# Editing a minibinder against a Nudix hydrolase domain-containing protein

The target is a Nudix hydrolase domain-containing protein: MSTAERPHSVSVAGVIVDDAGRALLIQRRDNGQWEPPGGVLEPAETIPDALQREVLEETGMKIALPATLTGVYKNMTGLIVSLVFRCEAVDGSPTTGEETYALRWATREEVTQLADEAYAVRVLDALDAASPPAVRAHDGVRLV

The starting design is an 85-residue minibinder: MSELLEMLREIRNARSIDESLVSEFRELLRGLGYDFDEDEVTFLMHLFKTAYIANASLYDEEEALEVSFEQALEILEEFIAEQQQ

Predicted complex (target, then binder):
């Protein structure tokens, strides 16, 4: 299958929001990028199960379910469709996972300072509790 | 040194760290004696931005830029050394 014919991957991400309106971001160990915790939806998982698993693995936090979908984001370069949810923590203390260099409770301003536009916007949509959910496209770093 | 400061301002102000900015910074770093790959340069840029948030409240602008770069560089070099073990 050529690159132009590849199927899309689906990912899920959870923006955990605290009482002060901050979002929990993870910093990737491979390139230092800041983003909400999340990852690839596996074939055998439901979306809620994948969301809980990814958040737990990357941050040590358990979230309340159901979580609220706040946006859908297509990476036009990577052929990834990301489903992003606003979440509330119900247990756990932030602890880095194996692929995570650092964690941060980021204010709205810090989100825009730390994360590339493509990832910052989905965190901001979740902080705003976007309704209806946002639908956006990006190239991996900025909106298109 | 003014070239470095101008680059650090550009990184601080960037809404996105794209390939062009990474390549430009990588070339500047080579001129300073650092031979980092693109992922390492990207990591350095994000470490710098994180450090700048804290240092901006402690120092004037130029010093905050310089201290943040030095702190980010130290962190990256330690990280690279750990990966080679």
């Amino acid at each position: 299958m050529s690159t132009a014919e590849r199927p899309h991957s689906v990912s899920v991400a959870g923006v955990i929001v605290d009482d002060a309106g901050r979002a929990l971001l993870i910093q990737r160990r491979d390139n230092g990028q800041w983003e909400p915790p999340g990852g690839v939806l596996e074939p055998a998982e439901t979306i809620p199960d994948a969301l809980q698993r990814e958040v737990l693995e990357e941050t040590g936090m358990k979230i309340a379910l159901p979580a609220t979908l706040t946006g859908v984001y297509k990476n036009m370069t990577g052929l990834i469709v990301s489903l992003v949810f606003r979440c509330e923590a119900v247990d756990g203390s932030p602890t880095t996972g194996e692929e995570t260099y650092a964690l941060r409770w980021a204010t709205r301003e810090e989100v825009t300072q730390l994360a590339d536009e493509a990832y910052a916007v989905r965190v901001l949509d979740a902080l705003d509790a976007a309704s209806p959910p946002a639908v956006r496209a990006h190239d991996g770093v900025r909106l298109v | 040194m003014s070239e470095l400061l101008e680059m650090l301002r550009e990184i601080r102000n960037a809404r996105s760290i794209d390939e062009s900015l990474v390549s430009e910074f990588r070339e500047l770093l080579r001129g300073l004696g650092y031979d980092f790959d693109e992922d390492e340069v990207t990591f350095l840029m994000h470490l710098f931005k994180t450090a700048y948030i804290a240092n901006a409240s402690l120092y004037d602008e130029e010093e905050a830029l310089e201290v943040s770069f030095e702190q980010a560089l130290e962190i990256l070099e330690e990280f690279i050394a750990e990966q080679q073990q």

Every complex described here is a computed model, and every outcome is predicted from such models rather than measured.

## The binder's loop and helix 3

Round 1 makes the edit Ser16Ala in a binder loop, where the serine lies against target Val141 and Arg142 and hydrogen-bonds to the Val141 backbone. The edit is predicted to improve binding, and this design becomes the template, the running best on which further edits are made. Alanine gives up the hydrogen bond but keeps both neighbors and adds target Asp116, while binder His46 loses its bond to the backbone of target Leu114. A snugly placed methyl group seems to be worth more here than a hydroxyl.

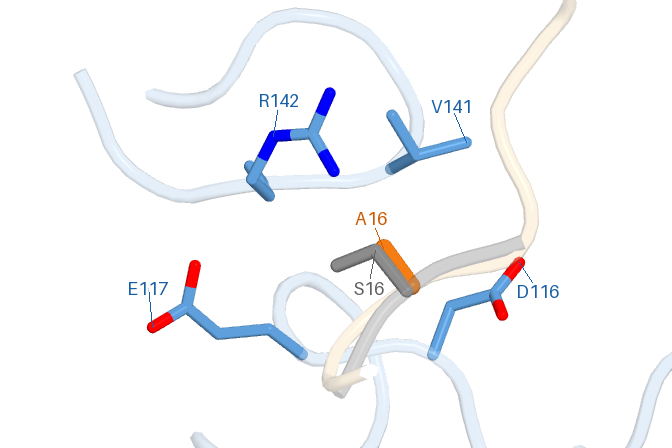
Ser16Ala, with the old side chain in gray, the new one in orange, and target Asp116, Glu117, Val141 and Arg142 in blue. In every panel, a dashed line is a polar contact in that particular model; the text follows the consensus of the predictions, so the two can differ.

Round 2 tries Ile17Glu + Ile53Ser. The backbone of Ile17 hydrogen-bonds to target Asp116, and Ile53, in helix 3, rests on Glu110, Gln113 and Leu114 of a target helix. The pair ranks far worse than the template, and the binder can no longer be placed reliably. Serine may leave a nonpolar patch uncovered, or glutamate may repel Asp116, but the two effects cannot be separated.

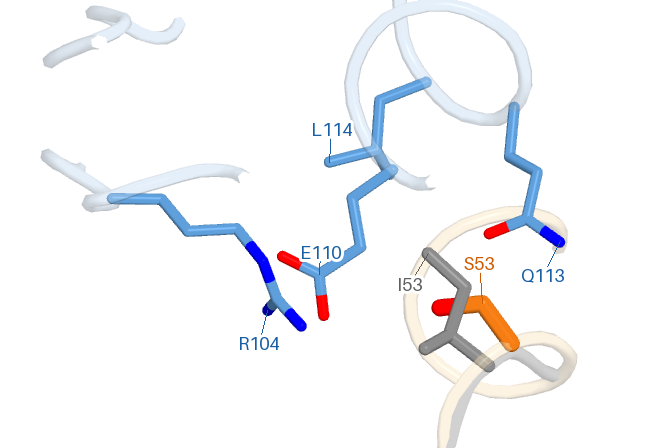
Ile53Ser, laid onto the template's pose, with target Arg104, Glu110, Gln113 and Leu114.

Round 3 combines Phe43Gln + Lys49Ala, both in helix 3. Phe43 sits against target Asn31, Gly32 and Tyr101 and shares a backbone-to-backbone hydrogen bond with Asn31; Lys49 bonds to the backbone of target Gln113. Together the edits are predicted to destabilize the complex severely. There is no trustworthy pose to inspect, and the loss of either the aromatic ring or the lysine could be responsible.

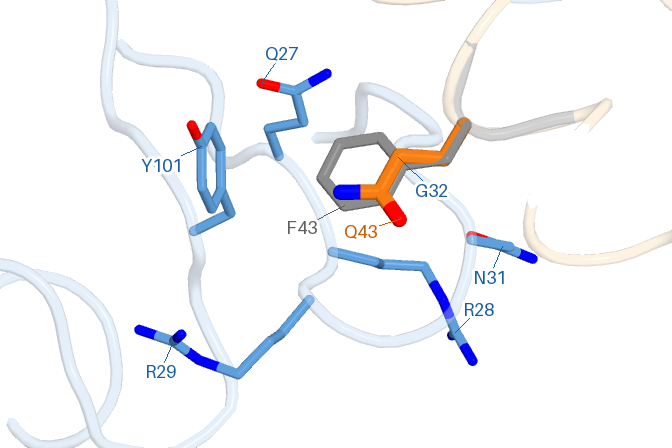
Phe43Gln, superimposed on the template's pose, near target Arg29, Asn31, Gly32 and Tyr101.

In round 4, His46Arg replaces a helix 3 histidine that touches target Gly32 and Gln33. Predicted binding is essentially unchanged, so the template stays. Arginine keeps those contacts and forms a salt bridge with target Asp116. However, binder Asp18 loses its packing against target Arg142, and target Asn31 loses both its contact with binder Thr42 and its backbone bond to Phe43. The gain and the losses may cancel.

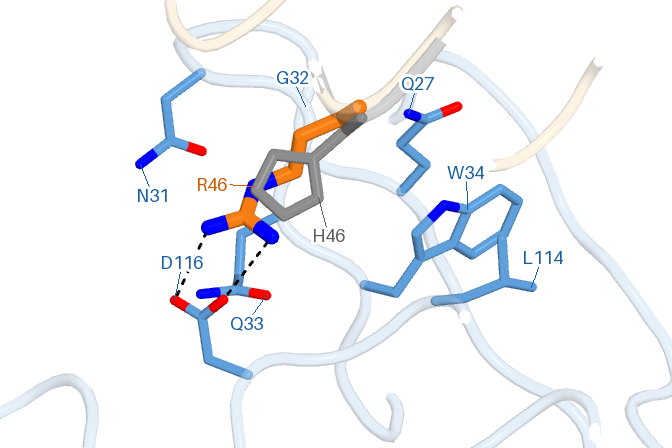
His46Arg among target Gly32, Gln33, Trp34, Leu114 and Asp116.

Round 5 makes Ile17Val, at the loop residue whose backbone bonds to target Asp116. The variant ranks about level with the template and is not kept. Valine makes the same bond, as one would expect of a main-chain contact. Binder Lys49 also loses its bond to target Gln113, at no apparent cost.

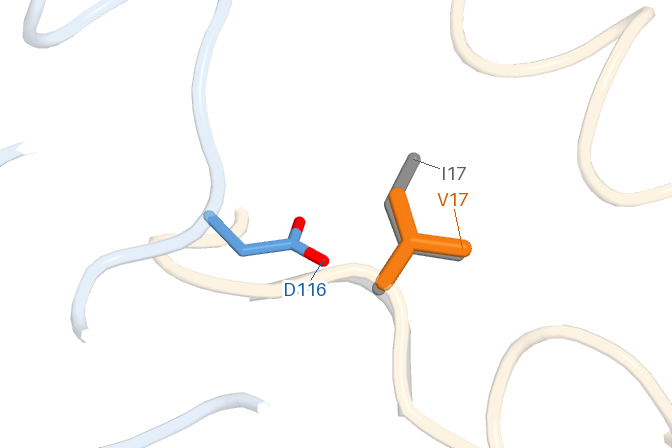
Ile17Val beside target Asp116.

Round 6 tests Phe43Arg, exchanging the ring that lies on target Asn31, Gly32 and Tyr101. This is expected to reduce affinity sharply. Arginine lies along target Asp30 and Asn31 and bonds to the Asp30 backbone, but the Gly32 and Tyr101 contacts disappear, as do the backbone bond to Asn31 and binder Thr42's contact with it. Those last two also vanish in round 4 without a net penalty, which points to the ring's packing as the important loss.

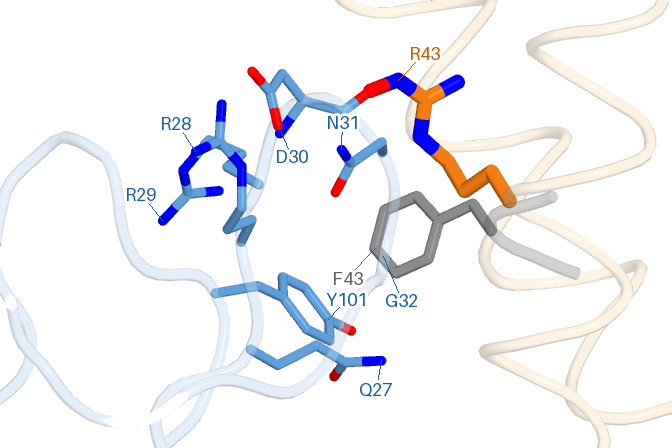
Phe43Arg with target Asp30, Asn31, Gly32 and Tyr101.

Round 7 pairs Arg15Pro + His46Arg. Arg15, in the loop, holds target Glu117 through a salt bridge and a backbone-to-backbone hydrogen bond, while His46 touches target Gly32 and Gln33. The combination is predicted to impair binding greatly, and its docking is uncertain. Since His46Arg alone is neutral, suspicion falls on proline, which has no charge or backbone NH and restricts the loop's shape.

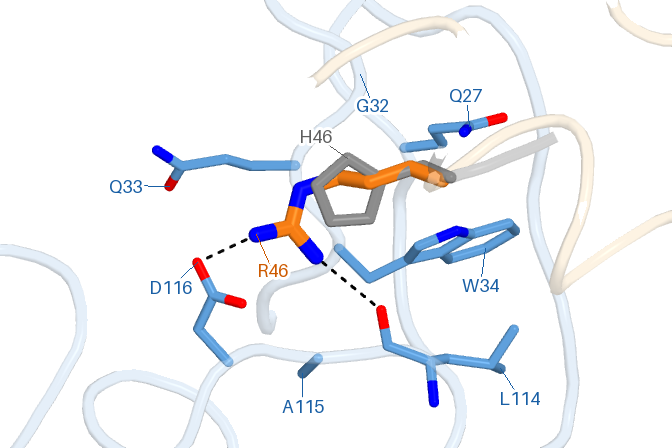
His46Arg, from Arg15Pro + His46Arg, with target Gly32, Gln33, Trp34 and Asp116.

Round 8 makes Lys49Leu, removing the amine that bonds to the backbone of target Gln113. The design ranks far worse, with no dependable binding geometry. The missing bond does not explain this well, given that round 5 loses it harmlessly. The lysine's charge or polarity may matter more broadly.

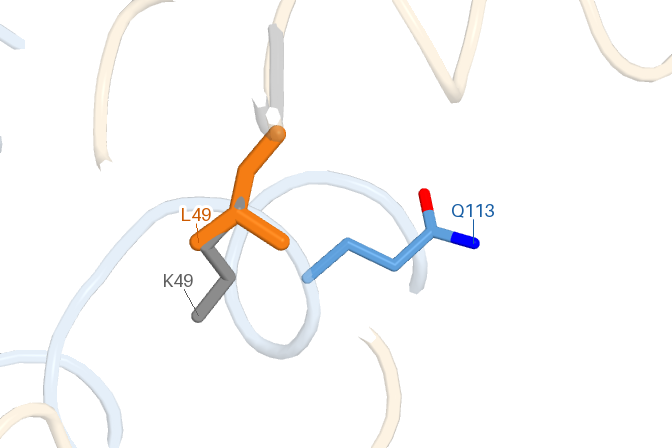
Lys49Leu, laid onto the template's pose, next to target Gln113.

Round 9 introduces His46Gln where the histidine meets target Gly32 and Gln33. The edit is predicted to destabilize the complex strongly, and no convincing pose emerges. Arginine is tolerated here, so the position may need a broad, flat group or one able to carry positive charge, which a small neutral amide does not supply.

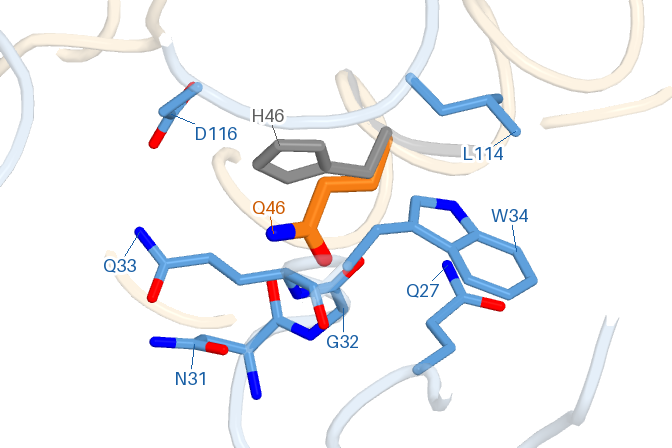
His46Gln, superimposed on the template's pose, with target Gly32, Gln33, Trp34 and Asp116.

## Outlying positions and the contacts with target Asn31 and Arg142

Round 10 makes Gln84Asn near the end of helix 4, where the glutamine has no lasting contact with the target. Expected affinity stays about the same, and the template is retained. Asparagine finds no partner either, which probably explains the indifference.

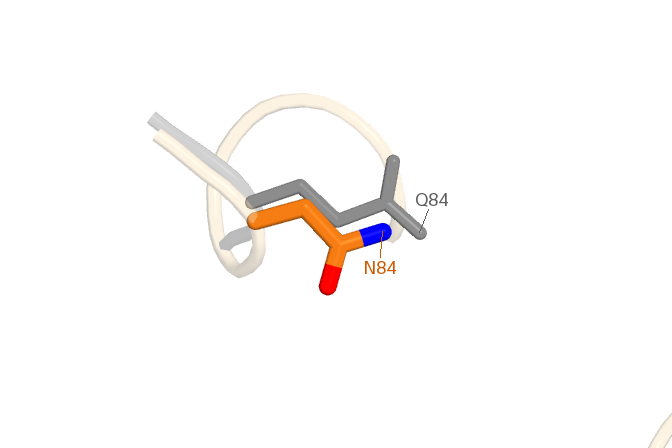
Gln84Asn, with no target residue near enough to draw.

Round 11 brings Ser20Glu + Asp39Pro. Ser20, in helix 2, makes no persistent target contact, and Asp39, in helix 3, only grazes target Asp30 and Asn31. The pair is expected to enhance affinity, and both edits join Ala16 in the template. The contacts offer no explanation, since Glu20 stays clear of the target and Pro39 brushes the same two residues. Proline might stiffen the local backbone or relieve repulsion from Asp30, but neither edit can be credited alone.

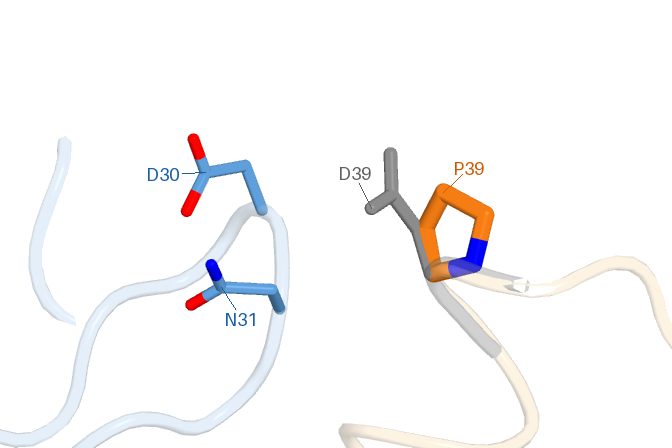
Asp39Pro beside target Asp30 and Asn31.

In round 12, Asp18Glu lengthens the loop residue that lies against target Arg142 and forms a salt bridge with it. The ranking hardly moves, and the template keeps aspartate. Glutamate reproduces both interactions, suggesting that the exact reach of the acid matters little.

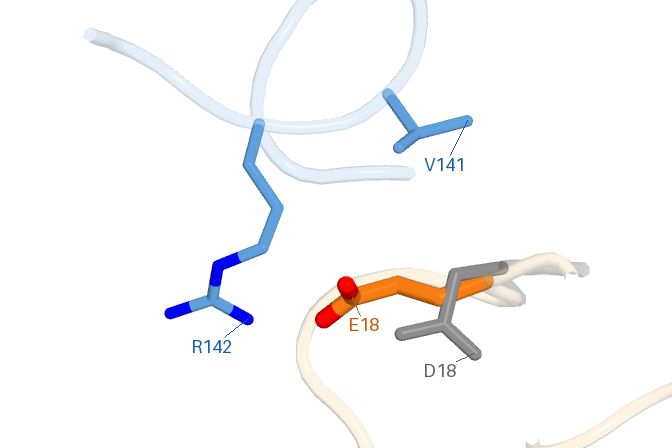
Asp18Glu with target Val141 and Arg142.

Round 13 tries Ala16Ser + Phe43Gln. Ala16 touches target Asp116, Val141 and Arg142, and Phe43 covers target Asn31, Gly32 and Tyr101. These edits are predicted to impair binding severely. Serine regains its bond to the Val141 backbone but leaves Asp116 and Arg142. Glutamine bonds to the backbone of target Arg29 and still touches Asn31, but loses Gly32, Tyr101 and the Asn31 backbone bond.

Elsewhere, binder Leu47 and Ile75 settle onto target Tyr101 and binder Thr50 onto target Trp34, while binder Thr42 leaves Asn31. The missing ring is the likelier main cause, in line with round 6, although undoing round 1 probably contributes.

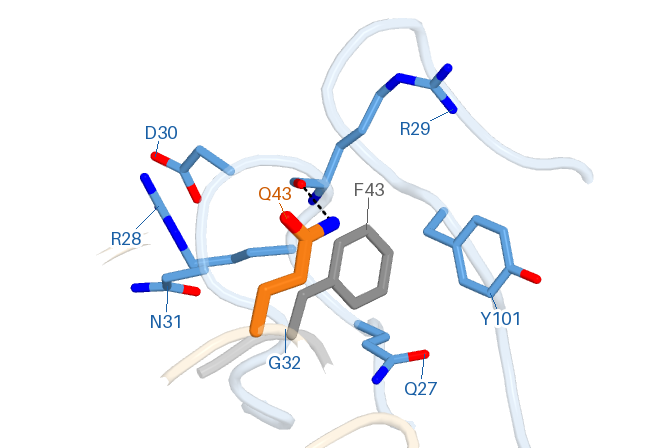
Phe43Gln with target Arg29, Asn31, Gly32 and Tyr101.

Round 14 makes Thr42Gln, at a helix 3 residue resting on target Asn31. The complex is predicted to be about as stable as before, and the edit is not carried forward. Glutamine rests on the same residue, so this contact seems to accept polar side chains of different shapes.

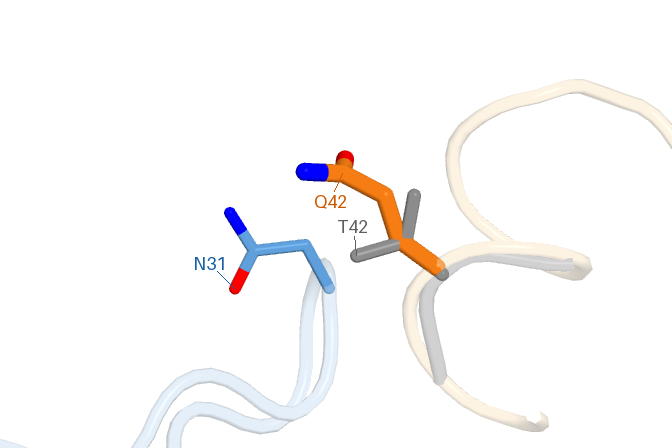
Thr42Gln next to target Asn31.

## Target Tyr101 and the helix bearing Leu114

Round 15 places Ile75Glu in helix 4, where the isoleucine only just reaches target Tyr101. The edit is predicted to stabilize the complex and enters the template. Glutamate lies against Tyr101 and hydrogen-bonds to it, a carboxylate being a good acceptor for a tyrosine hydroxyl. Binder Leu47 now touches Tyr101 too, and binder Gln83 bonds to target Arg29, though binder Thr50 slips off target Leu114. The benefit probably comes from the new bond together with this closer fit.

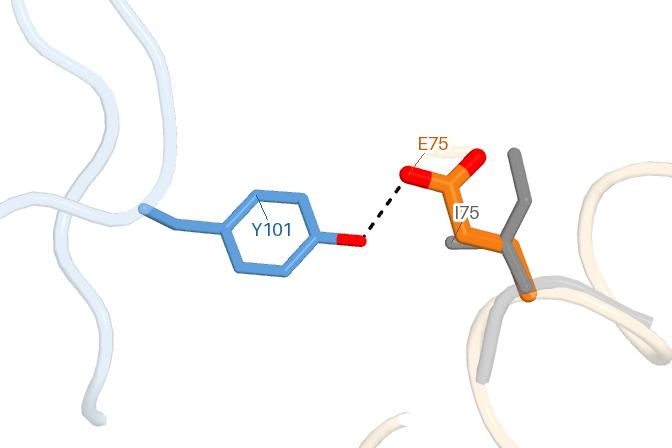
Ile75Glu beside target Tyr101.

Round 16 makes Ile53Glu, where the helix 3 isoleucine lies on target Gln113 and Leu114. It ranks worse than the template. Glutamate forms a salt bridge with target Arg104, but it gives up the isoleucine's packing and sits close to the negative charge of target Glu110. Binder Leu47 also comes off Tyr101. Repulsion and lost nonpolar contact appear to outweigh the new ion pair.

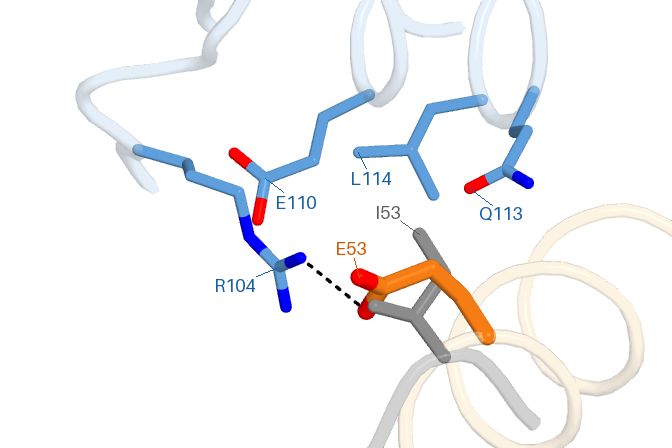
Ile53Glu among target Arg104, Glu110, Gln113 and Leu114.

Round 17 tries Ile53Val, shortening the same side chain over target Gln113 and Leu114. No real change in affinity is expected, and isoleucine stays. Valine keeps both contacts and also touches target Glu110, so a smaller branched hydrophobic residue apparently covers this patch adequately.

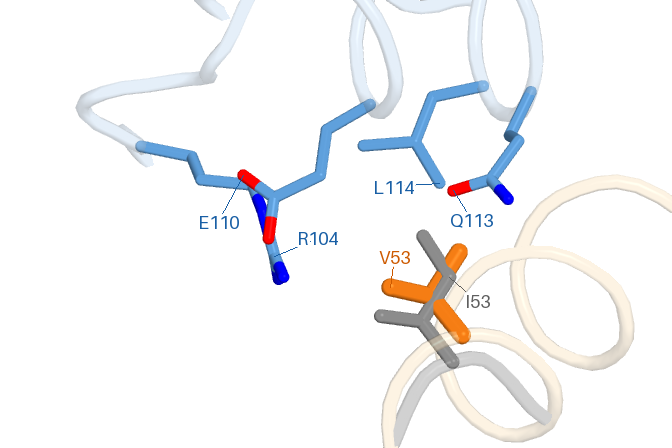
Ile53Val with target Arg104, Glu110, Gln113 and Leu114.

## The interface as a whole

The best design is the template from round 15, carrying Ser16Ala + Ser20Glu + Asp39Pro + Ile75Glu. It ranks far better than the starting design, and its interface is predicted with confidence.

Its sequence is: MSELLEMLREIRNARAIDEELVSEFRELLRGLGYDFDEPEVTFLMHLFKTAYIANASLYDEEEALEVSFEQALEELEEFIAEQQQ

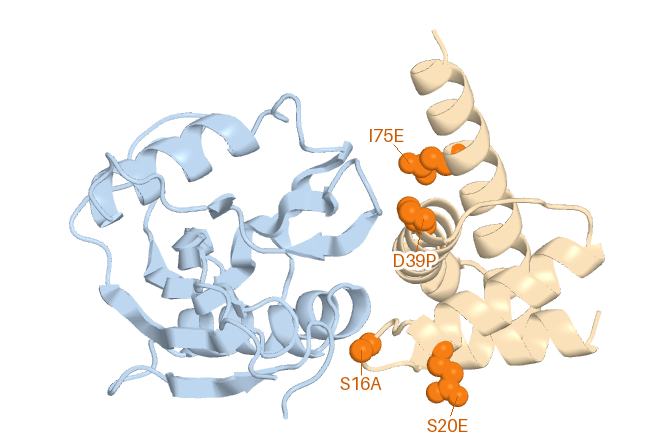
The whole final complex, with the target in pale blue, the binder in pale orange, and the side chains that differ from the start as orange spheres.

In the binder's loop, the predictions favor Arg15 opposite target Glu117, a small nonpolar Ala16 against target Asp116, Val141 and Arg142, and either acid at position 18 to pair with Arg142. Position 17 works through its backbone and accepts isoleucine or valine.

Along helix 3, they favor an aromatic Phe43 on target Asn31, Gly32 and Tyr101, histidine or arginine at 46, lysine at 49, and a branched hydrophobic residue at 53 over target Gln113 and Leu114. Binder Thr50 bonds to target Trp34 and binder Leu47 touches Tyr101, though neither is tested by an edit. From helix 4, Glu75 supplies a favorable hydrogen-bond acceptor for Tyr101, while Phe79 lies on target Arg29 and Tyr101 and Gln83 bonds to Arg29. Binder Glu20 and Pro39 are supported only as a pair.

The predictions disfavor trading the binder's Phe43 ring for a flexible polar side chain, as well as glutamine at 46, leucine at 49, an acid at 53 and probably proline at 15. Against this target, a new hydrogen bond or salt bridge is predicted to help when it comes with closer packing, and tends not to when it displaces packing already there.